Reading the interface of a minibinder for an ABM domain protein

A methionine sits on one of the target's helices, offering a flexible, oily side chain to whatever lies against it. The target is an ABM domain-containing protein from Pseudomonadota, possibly a single domain of it, and the binder is a helical miniprotein of 77 residues. All structures and outcomes here are computed, so experiments might tell a different story.

Target sequence: MTEAIEVTTFRLNGRSCAEFVAANADIDAWLRRQPGFLSRRIAERDDGTIVDVLIWASAEAGRNAAGGIMTEMGQSPVHTMIDQRTVDWTVAPVRHSIV

Starting binder: MTEEQKIKAATRKEMKKLLDYLEKKAEESGNKKFIESATRAHFYYVMYVKFEDFKFAMKAAELFYKTAEEIIEKFLN

Computed backbone of the complex, before any changes:
Amino acid sequence: MTEAIEVTTFRLNGRSCAEFVAANADIDAWLRRQPGFLSRRIAERDDGTIVDVLIWASAEAGRNAAGGIMTEMGQSPVHTMIDQRTVDWTVAPVRHSIV
Amino acid sequence: MTEEQKIKAATRKEMKKLLDYLEKKAEESGNKKFIESATRAHFYYVMYVKFEDFKFAMKAAELFYKTAEEIIEKFLN
Repeated sequence: MTEAIEVTTFRLNGRSCAEFVAANADIDAWLRRQPGFLSRRIAERDDGTIVDVLIWASAEAGRNAAGGIMTEMGQSPVHTMIDQRTVDWTVAPVRHSIV
Repeated sequence: MTEEQKIKAATRKEMKKLLDYLEKKAEESGNKKFIESATRAHFYYVMYVKFEDFKFAMKAAELFYKTAEEIIEKFLN
């Protein structure tokens, strides 16, 4: 089983990173309940771009969670705080990790 | 690239163009409800591209047309 890293970058719609992080409290709790969720890091670049990094036990685990986000968390204000026009994402298998 | 892959890429490109335009129009209206709705439609499109799951595309399209109709009605009234 190969872990997967999911990296999403985006700008916010006139909101601060702190506001975005606070709005994610429900999403974070939901993520902890998803099979295969390992960790999340939300970072902010100097230009205000958010870098949202998730580690999943497998790419399949991430895909299964995506189905649940529409049904359970689709109405979260988090999704409208993101300038969706600026979203870029990638998913890759993890080839090396130290903790 | 297969013919199916070319059609899929063209469809995604057209959906993004329409969503970008809707968001521009919602912003021009100054109506927060339209802006939120247009942004959420784009969120479902991102999920469609990310996971290649047509149910996200259907949700994006549904919300797009509902929002577009509401903006047009406000413009005409």

That methionine is the target's M70. The site also includes a loop from G74 to S76, helical residues H79, T80, Q84 and R85, and then V87 and W89. The binder lays its second helix across this surface, flanked by the first near R85 and the third near M70. Changes are always to the binder, and each variant is compared with the current lead, initially the starting design.

Q: The binder's K16, on helix 1, only grazes the target's R85. What does K16->R do?

A: Predicted affinity is higher, and this becomes the current lead. R16 hydrogen-bonds to the backbone of R85, probably helped by arginine's reach and broad donor group. The binder's R40 also gains a hydrogen bond to the target's S76 backbone, and its F56 now meets A66.

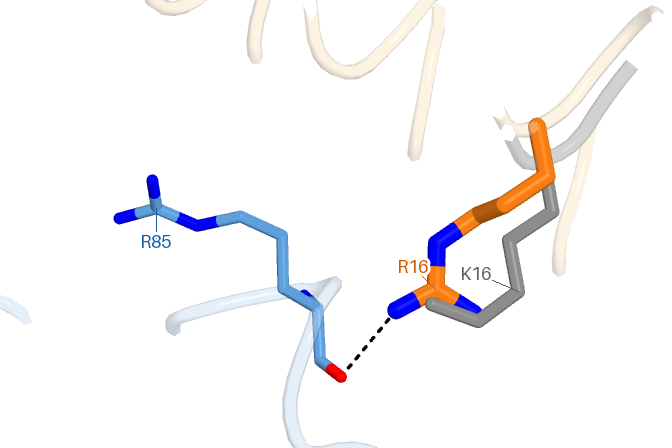
K16->R beside the target's R85, with the old side chain gray, the new one orange and target residues blue. Dashes in these pictures mark polar contacts in a single prediction; a bond that most other predictions lack is treated as absent in the text.

Q: H42, on the binder's helix 2, rests against the target's Q84 and R85. How does H42->R fare?

A: The variant has lower predicted affinity, and the model cannot place it with confidence. A long cation may be unwelcome so close to R85.

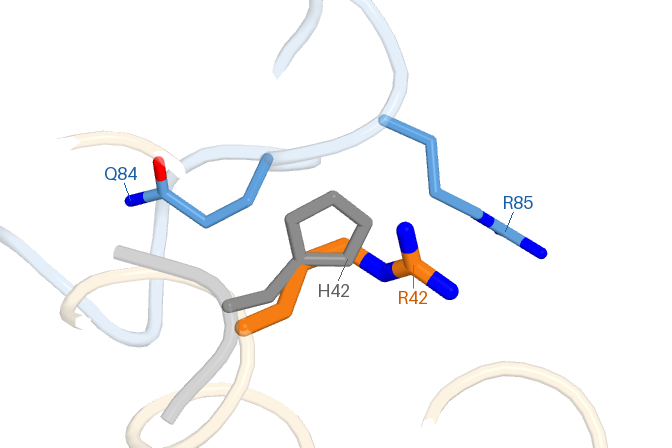
H42->R with the target's Q84 and R85.

Q: And H42->V, a small hydrophobic residue for the histidine that lies against Q84 and R85?

A: Predicted affinity is much lower, again without a reliable pose. Valine adds no charge, so repulsion cannot explain both results. Histidine's flat, polar ring probably fits here in a way neither replacement can.

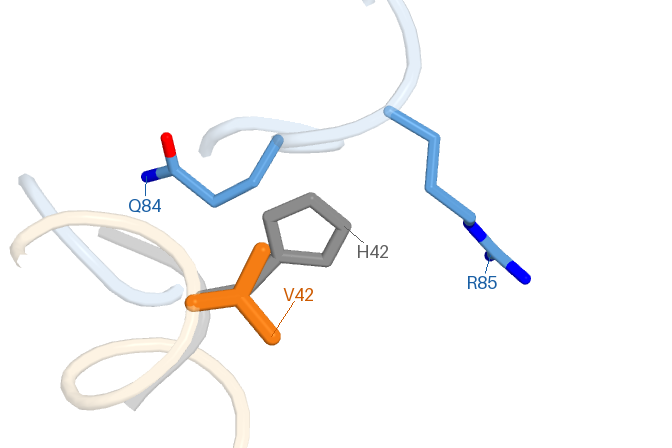
H42->V with the target's Q84 and R85.

Q: The binder's K55, on helix 3, leans on the target's M70. What follows from K55->F?

A: Much lower predicted affinity, with the binding arrangement left uncertain. Aromatic rings often pair well with methionine, but this one may be too rigid or bulky for the spot.

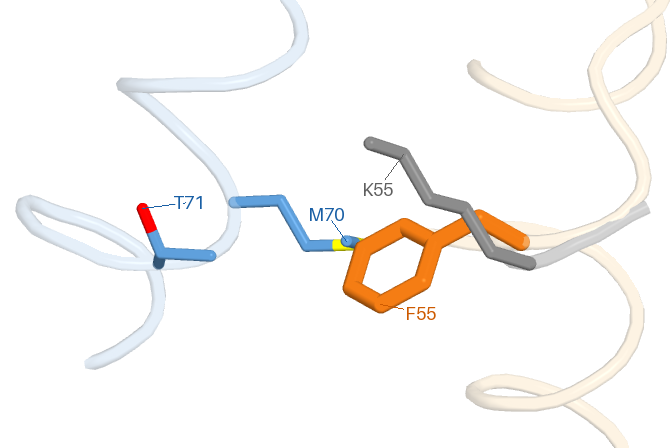
K55->F near the target's M70 and T71, with the variant laid onto the earlier design's pose.

Q: The binder's V46 and K50 contact the target's V87 and W89, while E36 and K59 just brush T80 and M70. What about E36->D/V46->L/K50->V/K59->E?

A: Predicted affinity drops steeply, and no trustworthy pose emerges. Losing the long lysine chain against W89 could contribute, but the changes cannot be separated.

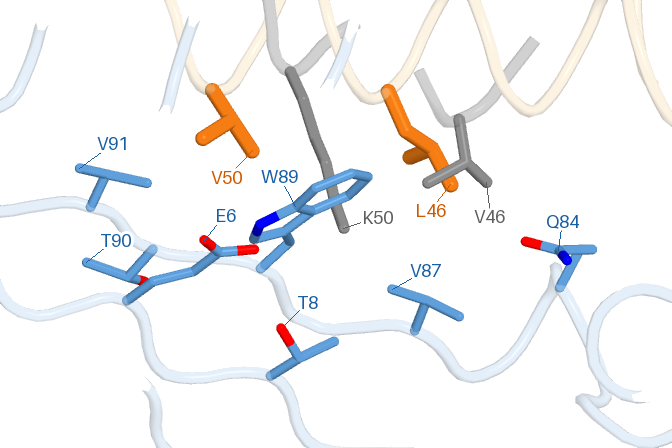
K50->V and V46->L amid target residues including Q84, V87 and W89.

Q: F56, on the binder's helix 3, lies against the target's A66 and M70. What happens with F56->K?

A: Predicted affinity is much higher, making this the current lead. K56 touches the target's G67, and the interface shifts: the binder's F43 and M47 now reach M70, and Y44 reaches G74. R16 loses its hydrogen bond to R85, while E23 and F51 no longer pack against R85 and R63, respectively. Removing the ring plausibly lets helix 2 settle around M70.

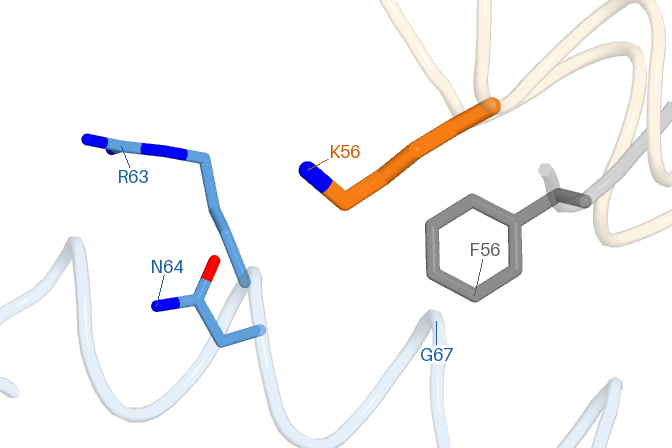
F56->K near the target's R63, N64 and G67, with the old binder laid onto the new pose.

Q: The binder's E73, on helix 3, has no lasting contact with the target. Does E73->K matter?

A: Predicted affinity is about the same, so the change is not kept. K73 also stays clear of the target, which likely explains why reversing the charge does so little.

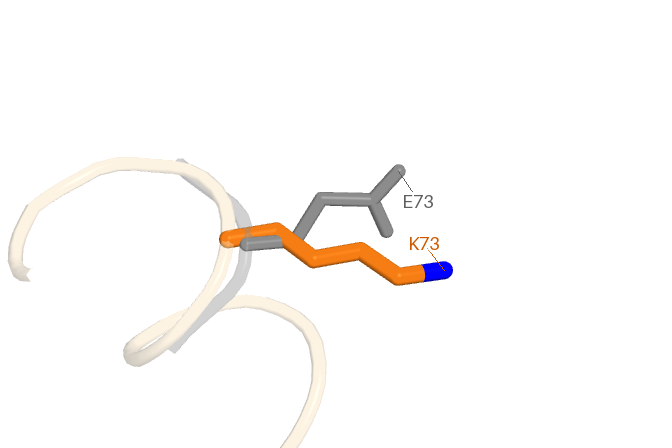
E73->K, with no target residue near enough to be drawn.

Q: The binder's V46 sits against the target's V87. What does V46->L do alone?

A: It leaves predicted affinity essentially unchanged, and valine stays. L46 touches Q84 as well as V87, so there seems to be room for a larger residue. This change by itself is thus unlikely to explain the loss in the earlier variant containing it.

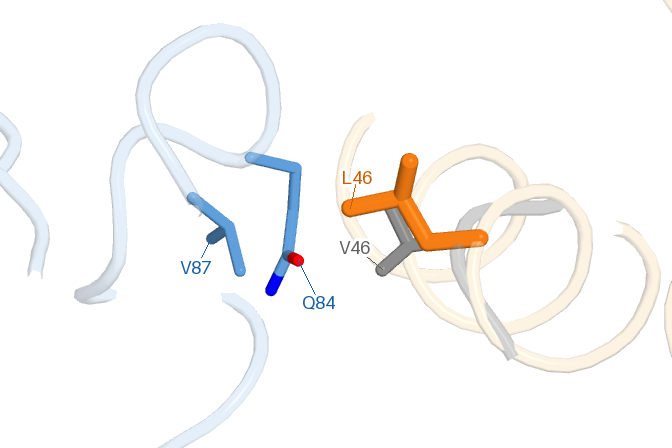
V46->L with the target's Q84 and V87.

Q: The binder's T11 and K17 make no steady contact, V46 meets the target's V87, and M47 touches A66, M70 and W89. Where does T11->I/K17->G/V46->R/M47->L land?

A: Predicted affinity is level with the current lead, which stands. R46 hydrogen-bonds to Q84 while retaining V87, and L47 keeps M70 and W89 but not A66. The binder's K56 gains a hydrogen bond to the R63 backbone, but F43 and A60 leave M70, and F51 leaves G67. Gains and losses may cancel.

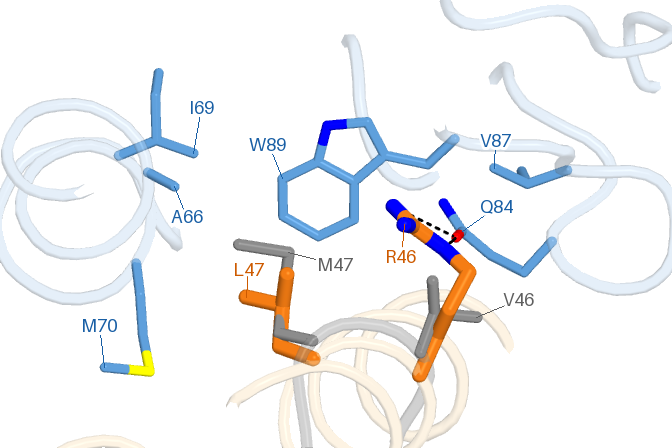
M47->L and V46->R among target residues including M70, Q84, V87 and W89.

Q: On the binder's helix 2, F43 contacts the target's M70, H79 and Q84, V46 contacts V87, and S37 and Y48 have no steady partner. What comes of S37->A/F43->Y/V46->R/Y48->M?

A: Predicted affinity is higher, and the whole set is carried forward. Y43 keeps the old ring's partners, and R46 again hydrogen-bonds to Q84 while lying against V87, though the binder's M47 loses A66. A37 and M48 stay off the target. Arginine's hydrocarbon stem and polar tip seem suited to this mixed patch, but no single change can take the credit.

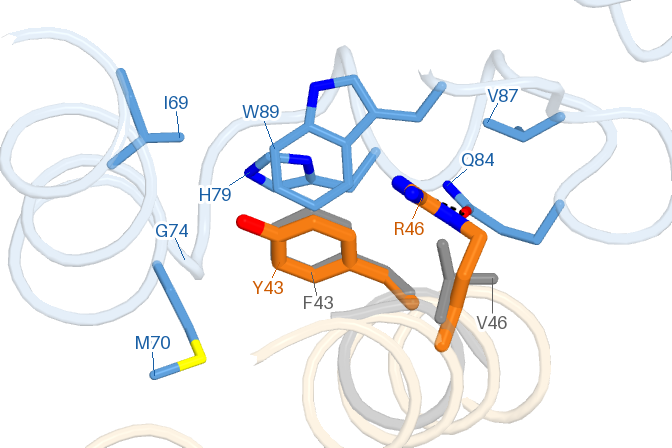
F43->Y and V46->R with target residues including M70, H79, Q84 and V87.

Q: The binder's T39 presses on the target's T80. What is the effect of T39->A?

A: There is little difference in predicted affinity, and threonine is retained. A39 still reaches T80, suggesting the hydroxyl is dispensable. The binder's Y43 gains a hydrogen bond to the M70 backbone, and E36 forms a salt bridge with the target's R15, although the binder's positive K32 also comes near R15.

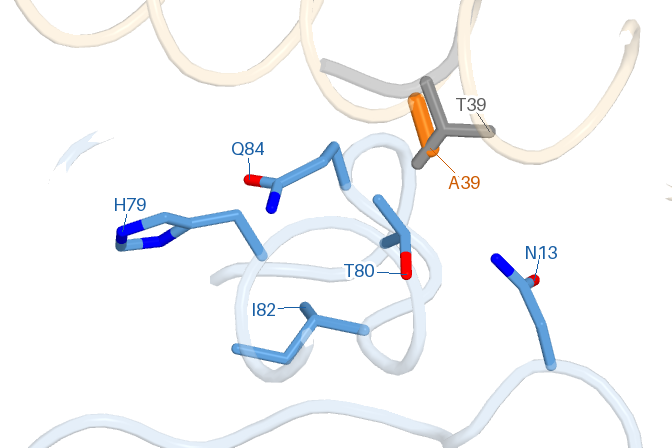
T39->A with target residues including H79, T80 and Q84.

Q: A60, on the binder's helix 3, touches the target's M70. How does A60->F compare?

A: Its predicted affinity is far lower, and its placement is unreliable. Alanine already reaches M70, so a ring probably crowds the methionine or the binder's own helices.

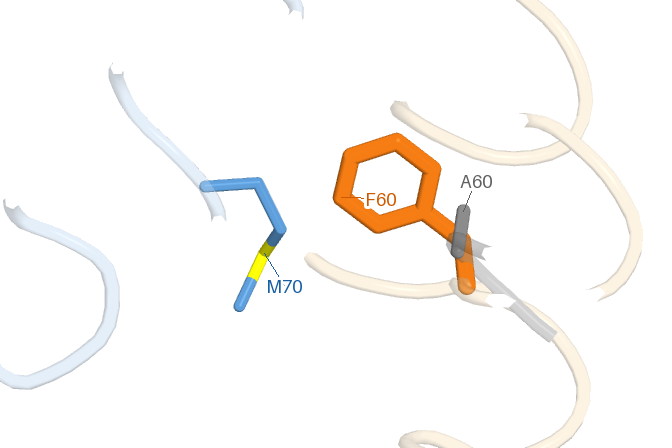
A60->F beside the target's M70.

Q: The binder's loop residue F51 covers the target's A66, G67 and M70. E36 meets T80, A60 meets M70, and K56 skims R63, N64 and M70. What of E36->S/F51->N/K56->D/A60->I?

A: Predicted affinity falls sharply, with no dependable pose. Removing a hydrophobic cover and enlarging position 60 are both plausible causes, though neither is isolated.

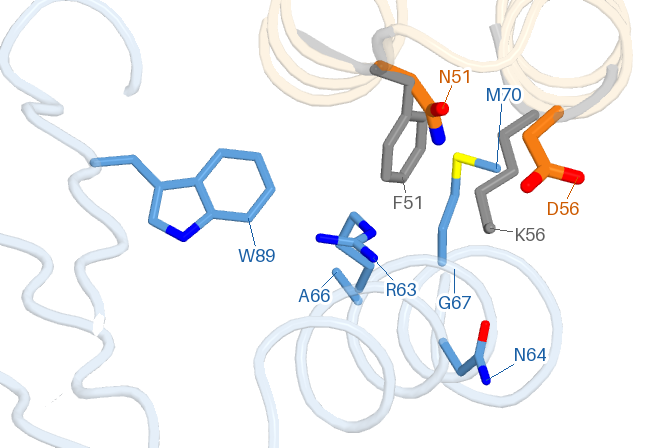
F51->N and K56->D near the target's R63, A66, G67 and M70, with the variant laid onto the earlier design's pose.

Q: The binder's R40 hydrogen-bonds to the target's G74, Q75 and S76 backbone and touches T80. H42 lies on Q84 and R85, R46 on Q84 and V87, and L63 on M70. What does R40->K/H42->Q/R46->E/L63->K give?

A: A much lower predicted affinity, and the model is unsure where the binder sits. Lysine may not reproduce arginine's spread of hydrogen bonds, and H42 has already looked sensitive, but the blame cannot be divided.

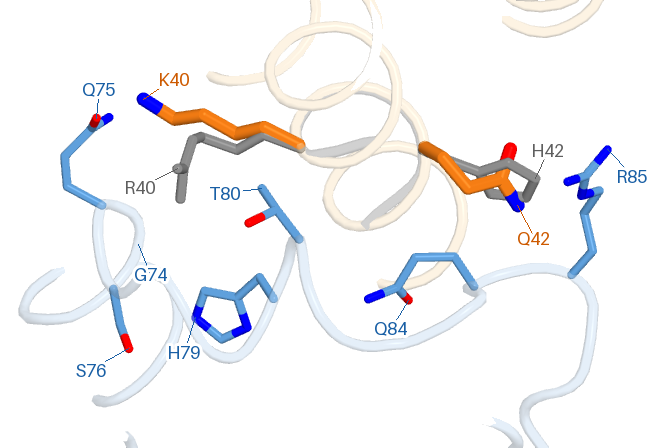
R40->K and H42->Q near the target's G74 to S76, Q84 and R85, with the variant laid onto the earlier design's pose.

Q: The binder's Y44, A60 and L63 all touch the target's M70, Y44 also hydrogen-bonds to the G74 backbone, and T39 meets T80. How about T39->Q/Y44->H/A60->R/L63->A?

A: Here predicted affinity is far lower, and the pose is in doubt. The variant likely disrupts the pocket around M70, including by enlarging position 60, though no change is tested separately.

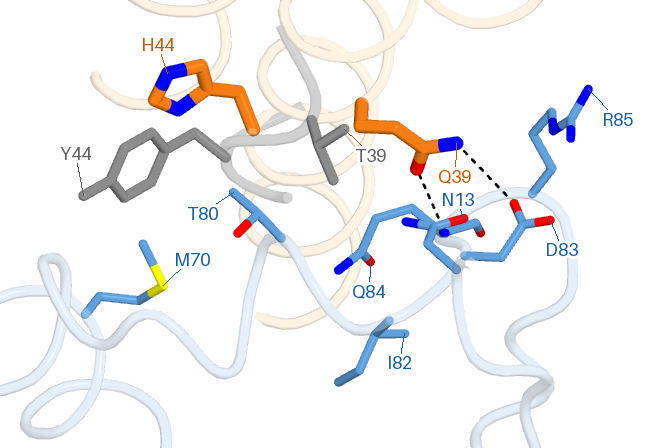
T39->Q and Y44->H with target residues including M70, T80 and Q84.

Q: The binder's E27 forms a salt bridge with the target's R85, T39 meets T80, R46 engages Q84 and V87, and M47 touches M70. What results from E27->D/T39->G/R46->L/M47->S?

A: Predicted affinity is lower. D27 preserves the salt bridge, and the binder's Y43 gains a hydrogen bond to the M70 backbone. But G39 merely grazes H79 and Q84, S47 hardly reaches M70, and L46 touches Q84 and V87 without a hydrogen bond. Thinner packing, perhaps with a helix loosened by glycine, could explain the decline.

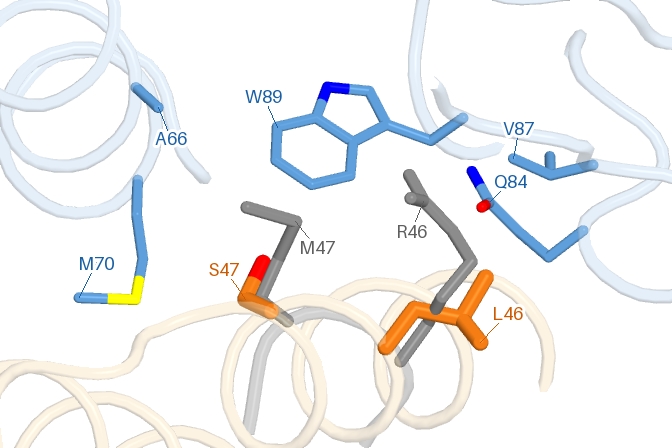
R46->L and M47->S with target residues including M70, Q84 and V87.

Q: The binder's R40 donates hydrogen bonds to the target's G74 to S76 backbone and rests on Q75 and T80. What does R40->F do?

A: The result is lower predicted affinity. F40 lies against Q75, S76, H79 and T80, and the binder's Y44 gains a hydrogen bond to Q75. The ring cannot donate to backbone carbonyls, however, and the added packing apparently does not compensate.

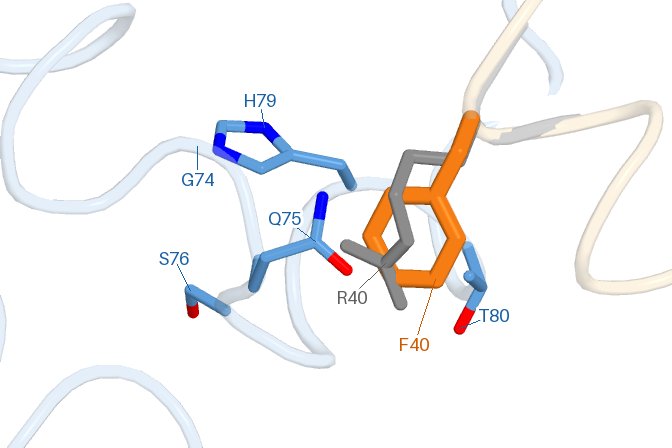
R40->F with the target's G74, Q75, S76, H79 and T80.

The best design overall carries K16->R/S37->A/F43->Y/V46->R/Y48->M/F56->K. Its predicted affinity is much higher than that of the starting binder, and its interface is modelled with confidence.

Final binder: MTEEQKIKAATRKEMRKLLDYLEKKAEESGNKKFIEAATRAHYYYRMMVKFEDFKKAMKAAELFYKTAEEIIEKFLN

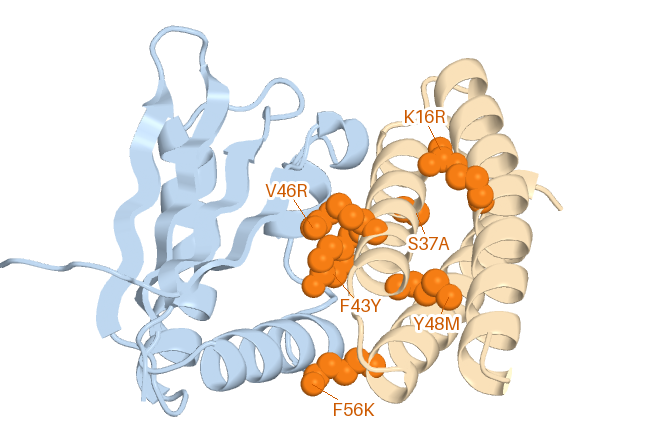
The final complex, with the target pale blue, the binder pale orange and side chains that differ from the start as orange spheres.

What does this target want? The predictions favor a snug, largely hydrophobic pocket around its M70, built from the binder's Y43, Y44, M47, F51 and L63, the stem of K59 and a small A60. They prefer lysine to phenylalanine at 56 and disfavor that ring at 55 and 60, so more bulk near M70 is best avoided.

Along the rest of the site, they favor arginine at binder position 40 for the target's G74 to S76 backbone, and histidine at 42 against Q84 and R85. An acid at 27 pairs with R85 and K50 lies on W89, though neither is tested alone. Position 39 accepts threonine or alanine against T80, and 46 accepts valine, leucine or arginine against V87, with arginine also bonding to Q84. The predictions argue against replacing H42 or trading R40's hydrogen bonds for packing.